The target was a YkgJ family cysteine cluster protein from a marine sediment metagenome.

Target sequence: MASATEMISSSEMHHRQGERAMPKNSTTDTGKRDICRKVCKARCCRYVTVQIKAPKMKADFDELSWFLGHENISVYFEGRRWHVELRTRCKHLNRGNLCSIYETRPLVCRSYDVEECEYPARPKHDLQFDTQEKFDRWWNGKRERERRRRRRRARAARSG

Starting binder sequence: DEERERKIRMARQGLRFIRENPEELDVDEGAEIRPYLDENGEVRIAVINADGTVMRHRVKELMQ

Backbone model:
Amino acid sequence: MASATEMISSSEMHHRQGERAMPKNSTTDTGKRDICRKVCKARCCRYVTVQIKAPKMKADFDELSWFLGHENISVYFEGRRWHVELRTRCKHLNRGNLCSIYETRPLVCRSYDVEECEYPARPKHDLQFDTQEKFDRWWNGKRERERRRRRRRARAARSG
Amino acid sequence: DEERERKIRMARQGLRFIRENPEELDVDEGAEIRPYLDENGEVRIAVINADGTVMRHRVKELMQ
């Protein structure tokens, strides 16, 4: 097991320090528009997410597996909450990667600014499944790990 | 330099918490545990279980 010092290398810190020298704190609509148009290519206008109730019963996990049998669906866990992501293009996104209704955007869109949007990069979620196969493998593995832990506890109780 | 040291301390804290709570965090006995800095410079820890599943933790969330 690597130590914290060994895992946070100087190259990682150097890479982070020098990579994105672009202004992160630009708050002007012109500055945000340039970032969307040229840098991120309107990434946030190409999907929606729905928070869902945390799966607990086998039927809940079966339903999520069923969702992942569909195209453009991901399931992810982030911030102690479960979500479904639907990759679909916003109807107001023009070919220039700008919003055709920018001045009258819905509240959810207006609340995004450069500091809170997905620039410079959309972070990887805590747990993410882009395919049914990966989700099913994870769920089966989780159940197997739980079974092993129960068996170990039962053995320990008999011995002691 | 001071920021680097702060991030190392955060990573150590997170690693300790994960090692102390393996069942609660679904950490396999042979899991690989890697602290790293994400694209935004935040300290995260990846737990890689034998089935290839990666669970990523933010240290500040682990401590709440």

All structures and outcomes below were computed, and none was tested experimentally.

The first candidate made the binder replacements Asn40Arg/Val54Ile. Loop residue Asn40 had grazed target Pro120, Ala121 and Pro123, and strand residue Val54 had grazed target Asp126 and Leu127. The pair was disfavored by the calculation. No reliable binding pose emerged, so the contacts offered no explanation.

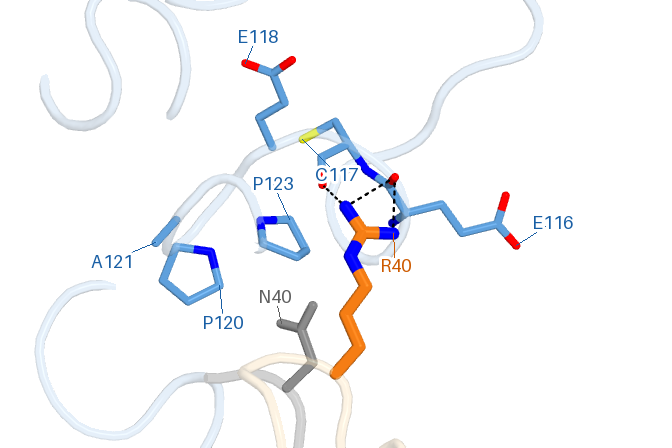
Asn40Arg near target Pro120, Ala121 and Pro123, with the old side chain gray, the new one orange and target residues blue. The close-ups each come from a single predicted structure, whose polar contacts are dashed; the text goes by what most predictions agree on, which may be fewer bonds.

Asp26Val/Glu39Lys/Arg44Lys altered binder residues that had, respectively, formed a salt bridge with target Arg145, rested on target Ala121, and bonded to target Asp126 and the Lys124 backbone. It was predicted to diminish binding greatly. The pose was uncertain, though valine could not have kept the salt bridge at position 26.

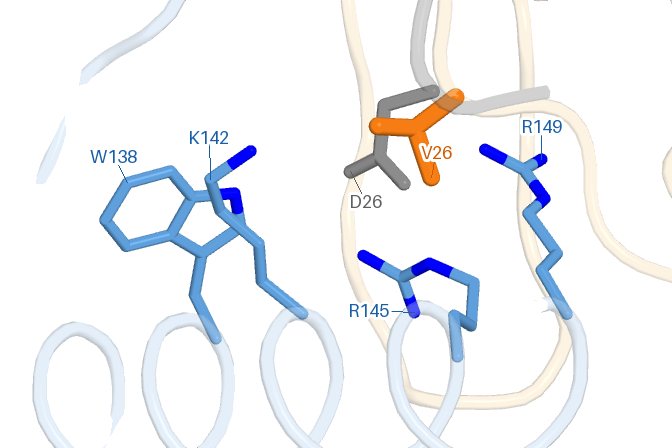
Asp26Val laid onto the earlier pose, near target Trp138, Lys142, Arg145 and Arg149.

Asn40Arg/Gly41Asp combined the replacement beside the target's proline-rich loop with one at a glycine that had no steady contact. The modelled interface improved, and this became the parent sequence. Arg40 lay against target Pro123, while Asp41 brushed target Arg16, whose charge may have suited it. Binder Asp38 and Arg56 gained hydrogen bonds to target Arg16 and His125, respectively. Neither replacement could be credited alone.

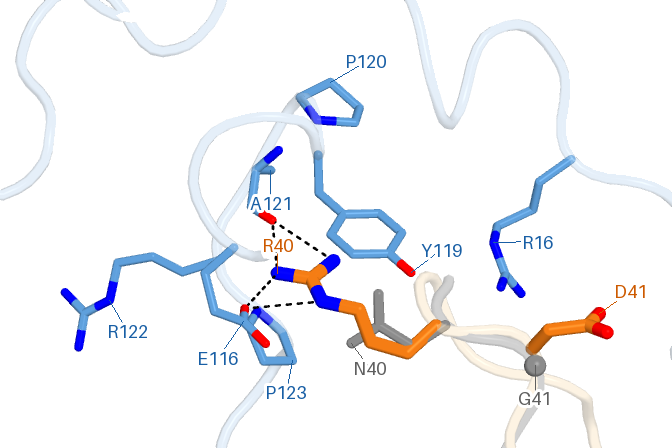
Asn40Arg/Gly41Asp near target Arg16, Ala121, Arg122 and Pro123.

Glu23Asp shortened a binder loop residue that had lain against target Arg149 and paired with Arg153. It was predicted to be damaging. Asp23 formed salt bridges with target Arg149 and Arg152 instead, and the binder's hydrogen bonds to target Arg16 disappeared. The shorter acid may have shifted the fit in this background.

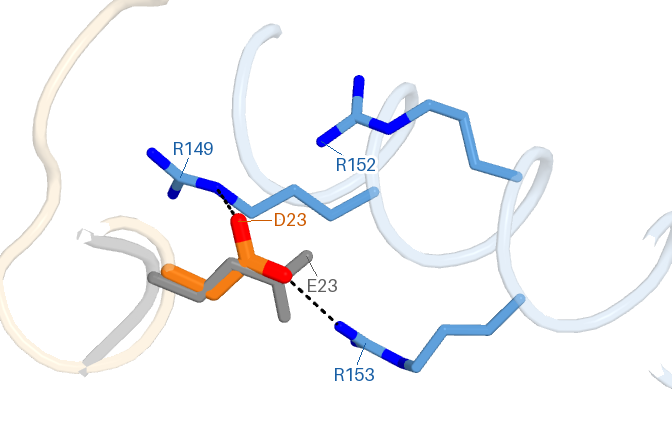
Glu23Asp near target Arg149, Arg152 and Arg153.

Arg34Tyr changed a residue on the binder's first strand that had no steady contact in the parent sequence. The calculation disfavored it. The ring settled on target Met7, but hydrogen bonds from binder Glu39 to target Arg16 and binder Arg56 to target His125 were lost, perhaps outweighing the new packing.

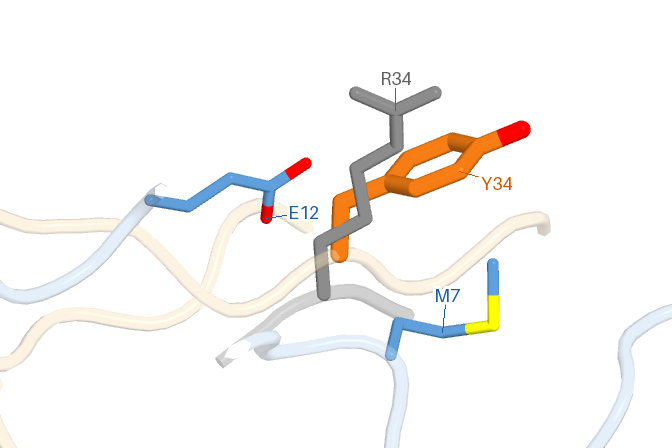
Arg34Tyr near target Met7 and Glu12.

Arg19Lys, in the binder's first helix, replaced a hydrogen-bond donor to the backbone of target Ala2. It was predicted to be harmless but no help, and the parent sequence stayed. Lys19 found no steady partner, suggesting that the bond had contributed little.

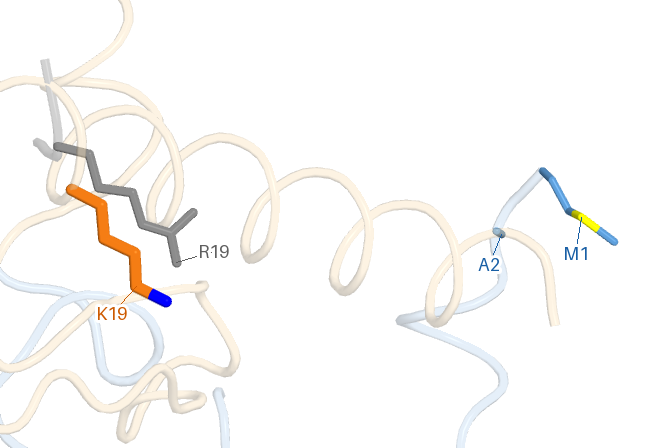
Arg19Lys near target Met1 and Ala2.

In Ile8Met/Glu23Met/Asp26Glu, the binder's isoleucine had lacked a steady contact, Glu23 had paired with target Arg153, and Asp26 with target Arg145 and Arg149. The modelled interface deteriorated. Met8 reached the target's own Ile8, and Glu26 paired with target Lys142 and Arg145. Met23 still lay on target Arg149 but could form no salt bridge, a plausible cost beside so basic a helix.

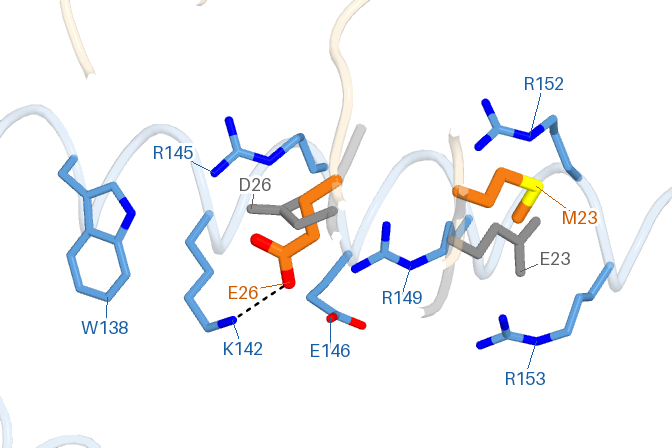
Asp26Glu/Glu23Met near target Lys142, Arg145, Arg149 and Arg153.

Leu15Val trimmed a binder helix residue that had lightly touched target Ala4. This was predicted to be harmful. Val15 made no steady contact, and binder Arg56 lost its bond to target His125. Valine's shorter reach and poorer fit to helices may both have mattered.

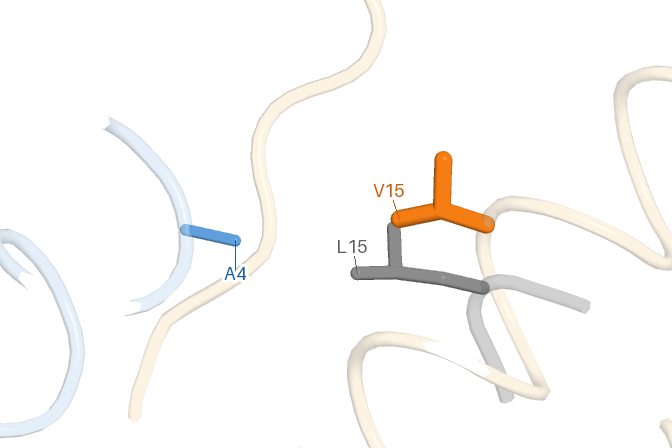
Leu15Val near target Ala4.

Asp28Glu/Asp38Glu lengthened two binder acids, the first resting on target Arg145 and the second bonded through its backbone to target Arg16. The candidate was predicted to diminish binding. Glu28 added a salt bridge to target Arg145 and Glu38 bonded to the target's Lys124 backbone, while the bonds to Arg16 were lost. This exchange did not clearly explain the result.

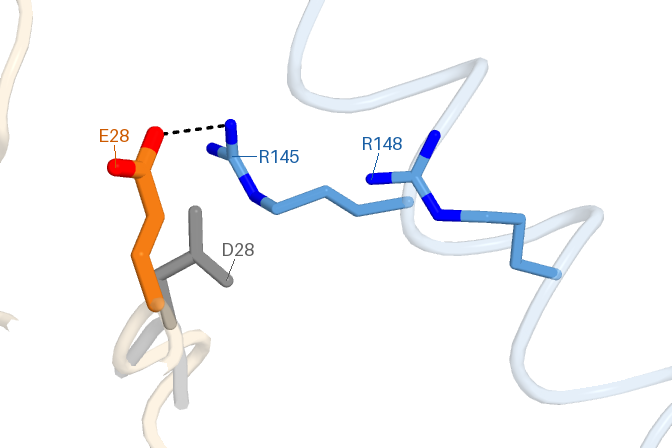
Asp28Glu near target Arg145 and Arg148.

Next came Glu23Asp/Leu25Tyr/Asn49Tyr. Binder Glu23 had contacted target Arg149 and Arg153, Leu25 had no steady partner, and Asn49 had skimmed target Arg145. The combination was favored by the calculation and became the parent sequence. Asp23 paired with both target Arg152 and Arg153, Tyr25 stayed uninvolved, and Tyr49 lay on target Arg145, as aromatic rings often do with arginine. Since Glu23Asp alone had been disfavored, one or both tyrosines probably made the difference.

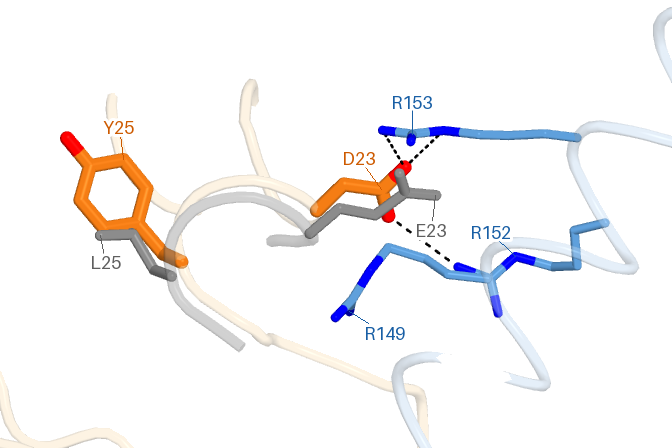
Glu23Asp/Leu25Tyr near target Arg149, Arg152 and Arg153.

Arg12Glu/Asp51Trp changed binder residues that had rested on target Ala4 and Arg137, respectively. It was predicted to be damaging. Trp51 lay against target Lys134 and Arg137, but Glu12 only grazed Ala4. The binder shifted, losing its Leu15 and Arg19 contacts with the target's N-terminus and its salt bridge to target Arg153. Either the charge reversal or the bulky ring could have displaced it.

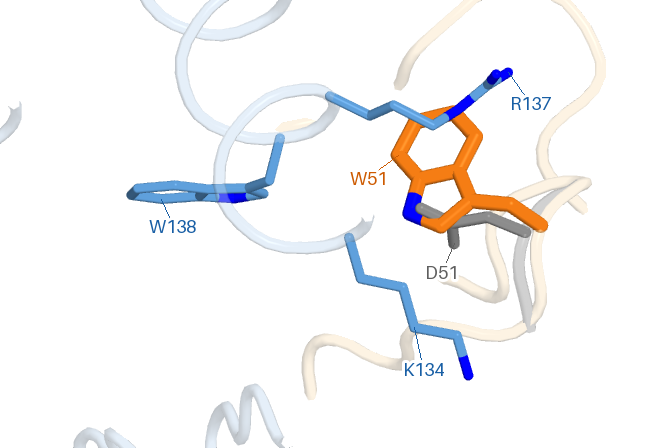
Asp51Trp, with the old binder laid onto the new pose, near target Lys134, Arg137 and Trp138.

Leu37Gly/Glu39Arg/Arg56Lys involved a binder leucine without steady contacts, a glutamate resting on target Ala121, and an arginine running along target Lys124 to Asp126. The modelled interface deteriorated. In a shifted pose, Gly37 grazed target Met7, and Arg39 reached target Pro123 and the backbones of Glu115 and Cys117. Lys56 kept the backbone bonds but no longer lay on target Lys124. Glycine may also have loosened the first strand.

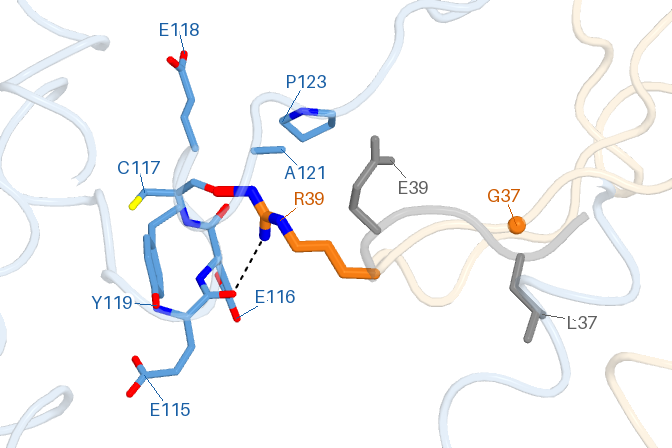
Glu39Arg/Leu37Gly near target Glu115, Cys117, Ala121 and Pro123.

Ala11Phe/Leu37Met/Tyr49Thr replaced the binder's alanine beside target Ala4, the same leucine, and the tyrosine on target Arg145. It was strongly disfavored by the calculation. Phe11 met target Ile8 and Met37 met target His15, but Thr49 scarcely reached Arg145 and the pose moved. Crowding at position 11 and loss of the ring at 49 were both plausible causes.

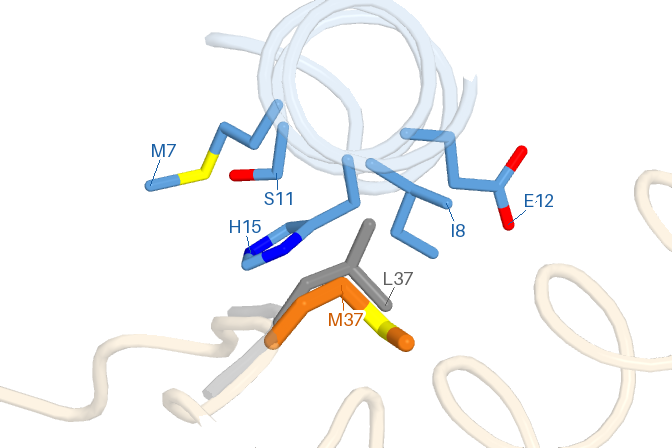
Leu37Met near target Met7, Ile8 and His15.

In Ile8Leu/Glu39Arg/Asp41Asn, binder Ile8 had grazed target Ala4, Glu39 had rested on target Ala121, and Asp41 had no steady contact. The set was predicted to be harmful. Leu8 and Arg39 made only glancing contacts, and Asn41 none that held. Binder Arg40 left target Pro123, and binder Arg44 lost its bond to target Lys124. The added positive charge may have unsettled this loop near target Arg16 and Arg122.

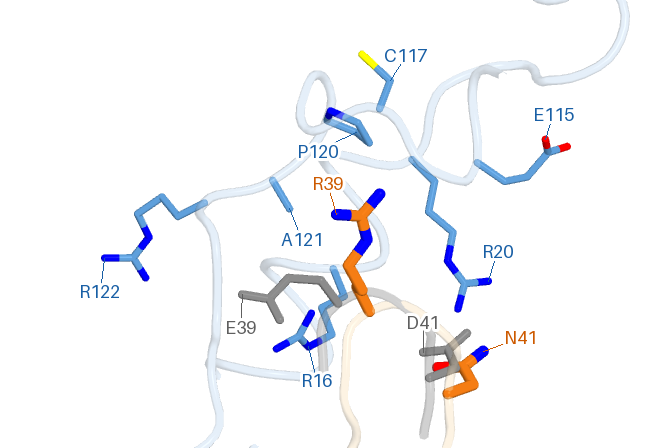
Glu39Arg/Asp41Asn near target Arg16, Arg20, Ala121 and Arg122.

Val54Ile on its own enlarged the binder strand residue that had skimmed target Asp126 and Leu127. It was predicted to boost binding and became the parent sequence. Ile54 reached target Met13, and binder Ile8, Leu15 and Asp38 gained packing on target Ala4, Ser3 and Pro123, respectively. The extra carbon probably improved the hydrophobic fit while preserving a branched shape suited to strands. Its showing in the first candidate suggested that the benefit depended on the surrounding sequence.

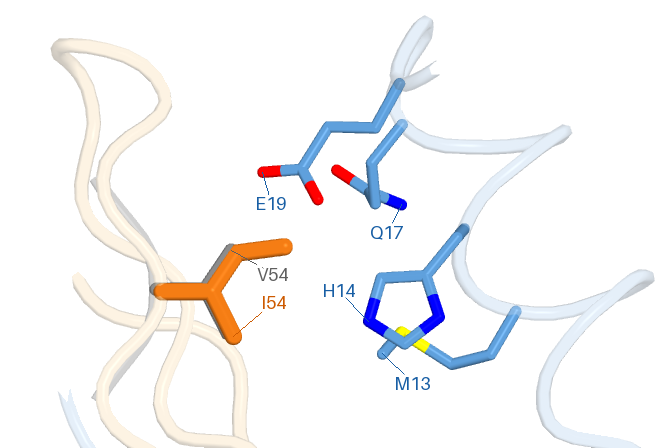
Val54Ile near target Met13, His14 and Gln17.

Ile54Gly removed the binder side chain resting on target Met13. Predicted binding diminished. Gly54 only brushed target Asp126, Leu127 and Trp138, the pose shifted, and the binder's first helix lost packing on target Ser3 and Ala4. This supported a role for hydrophobic bulk here, although glycine may also have weakened the strand.

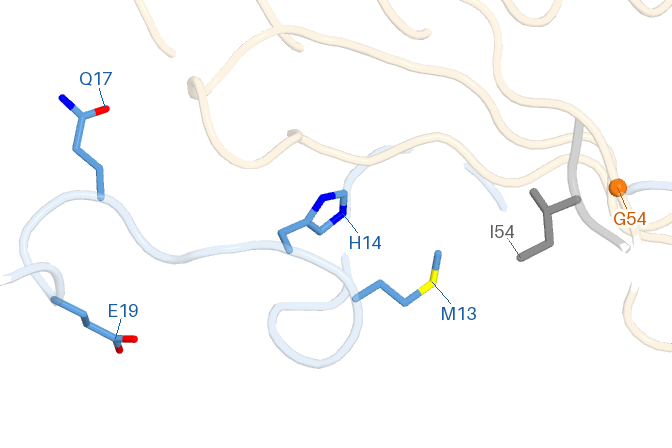
Ile54Gly near target Met13, His14 and Gln17.

Asp51Leu replaced a binder loop residue that had hydrogen-bonded to the backbone of target Trp138. It was predicted to be severely damaging. No dependable pose remained to inspect, but leucine could not offer a side-chain hydrogen bond and may have suited the turn poorly.

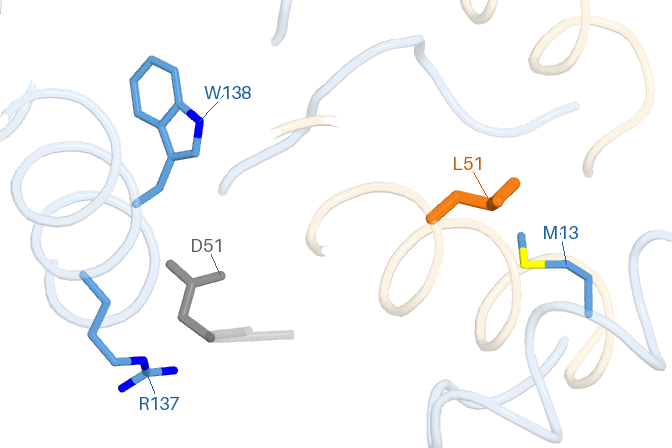
Asp51Leu laid onto the earlier pose, near target Met13, Arg137 and Trp138.

The best design overall carried Glu23Asp/Leu25Tyr/Asn40Arg/Gly41Asp/Asn49Tyr/Val54Ile. The calculation strongly favored it over the start and modelled its interface with confidence.

Final binder sequence: DEERERKIRMARQGLRFIRENPDEYDVDEGAEIRPYLDERDEVRIAVIYADGTIMRHRVKELMQ

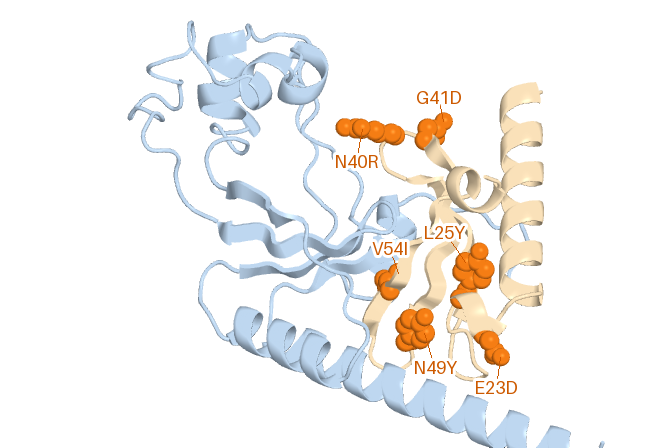
The final complex, with the target pale blue, the binder pale orange and side chains that differ from the start as orange spheres.

Overall, the predictions favored acidic binder residues at 23, 26 and 28, facing the target's basic helix from Arg145 to Arg153, with an aromatic ring at 49 against Arg145. They also favored a small polar residue, aspartate, at binder position 51 beside target Trp138. The binder's third strand carried much of the remaining interface: Thr53 lay on target Phe129 and Trp138, Ile54 on Met13, and Met55 on Phe77 and Leu127. Binder Arg56 paired backbone to backbone with target Asp126, while binder Arg44 and Arg58 formed salt bridges with target Asp126 and Glu78. Binder residues 35 to 37 and the nonpolar Ile8, Ala11 and Leu15 covered the target's N-terminal stretch, and binder Glu39 and Arg40 lay against target Pro123.

The clearest changes to avoid, judged by single replacements in the binder, were glycine at 54, leucine at 51, valine at 15 and tyrosine at 34. Uncharged residues at 23 or 26 and basic ones at 39 appeared only in disfavored candidates, though always alongside other replacements. New contacts often came at the expense of existing ones, and the predictions generally favored additions that left the pose in place.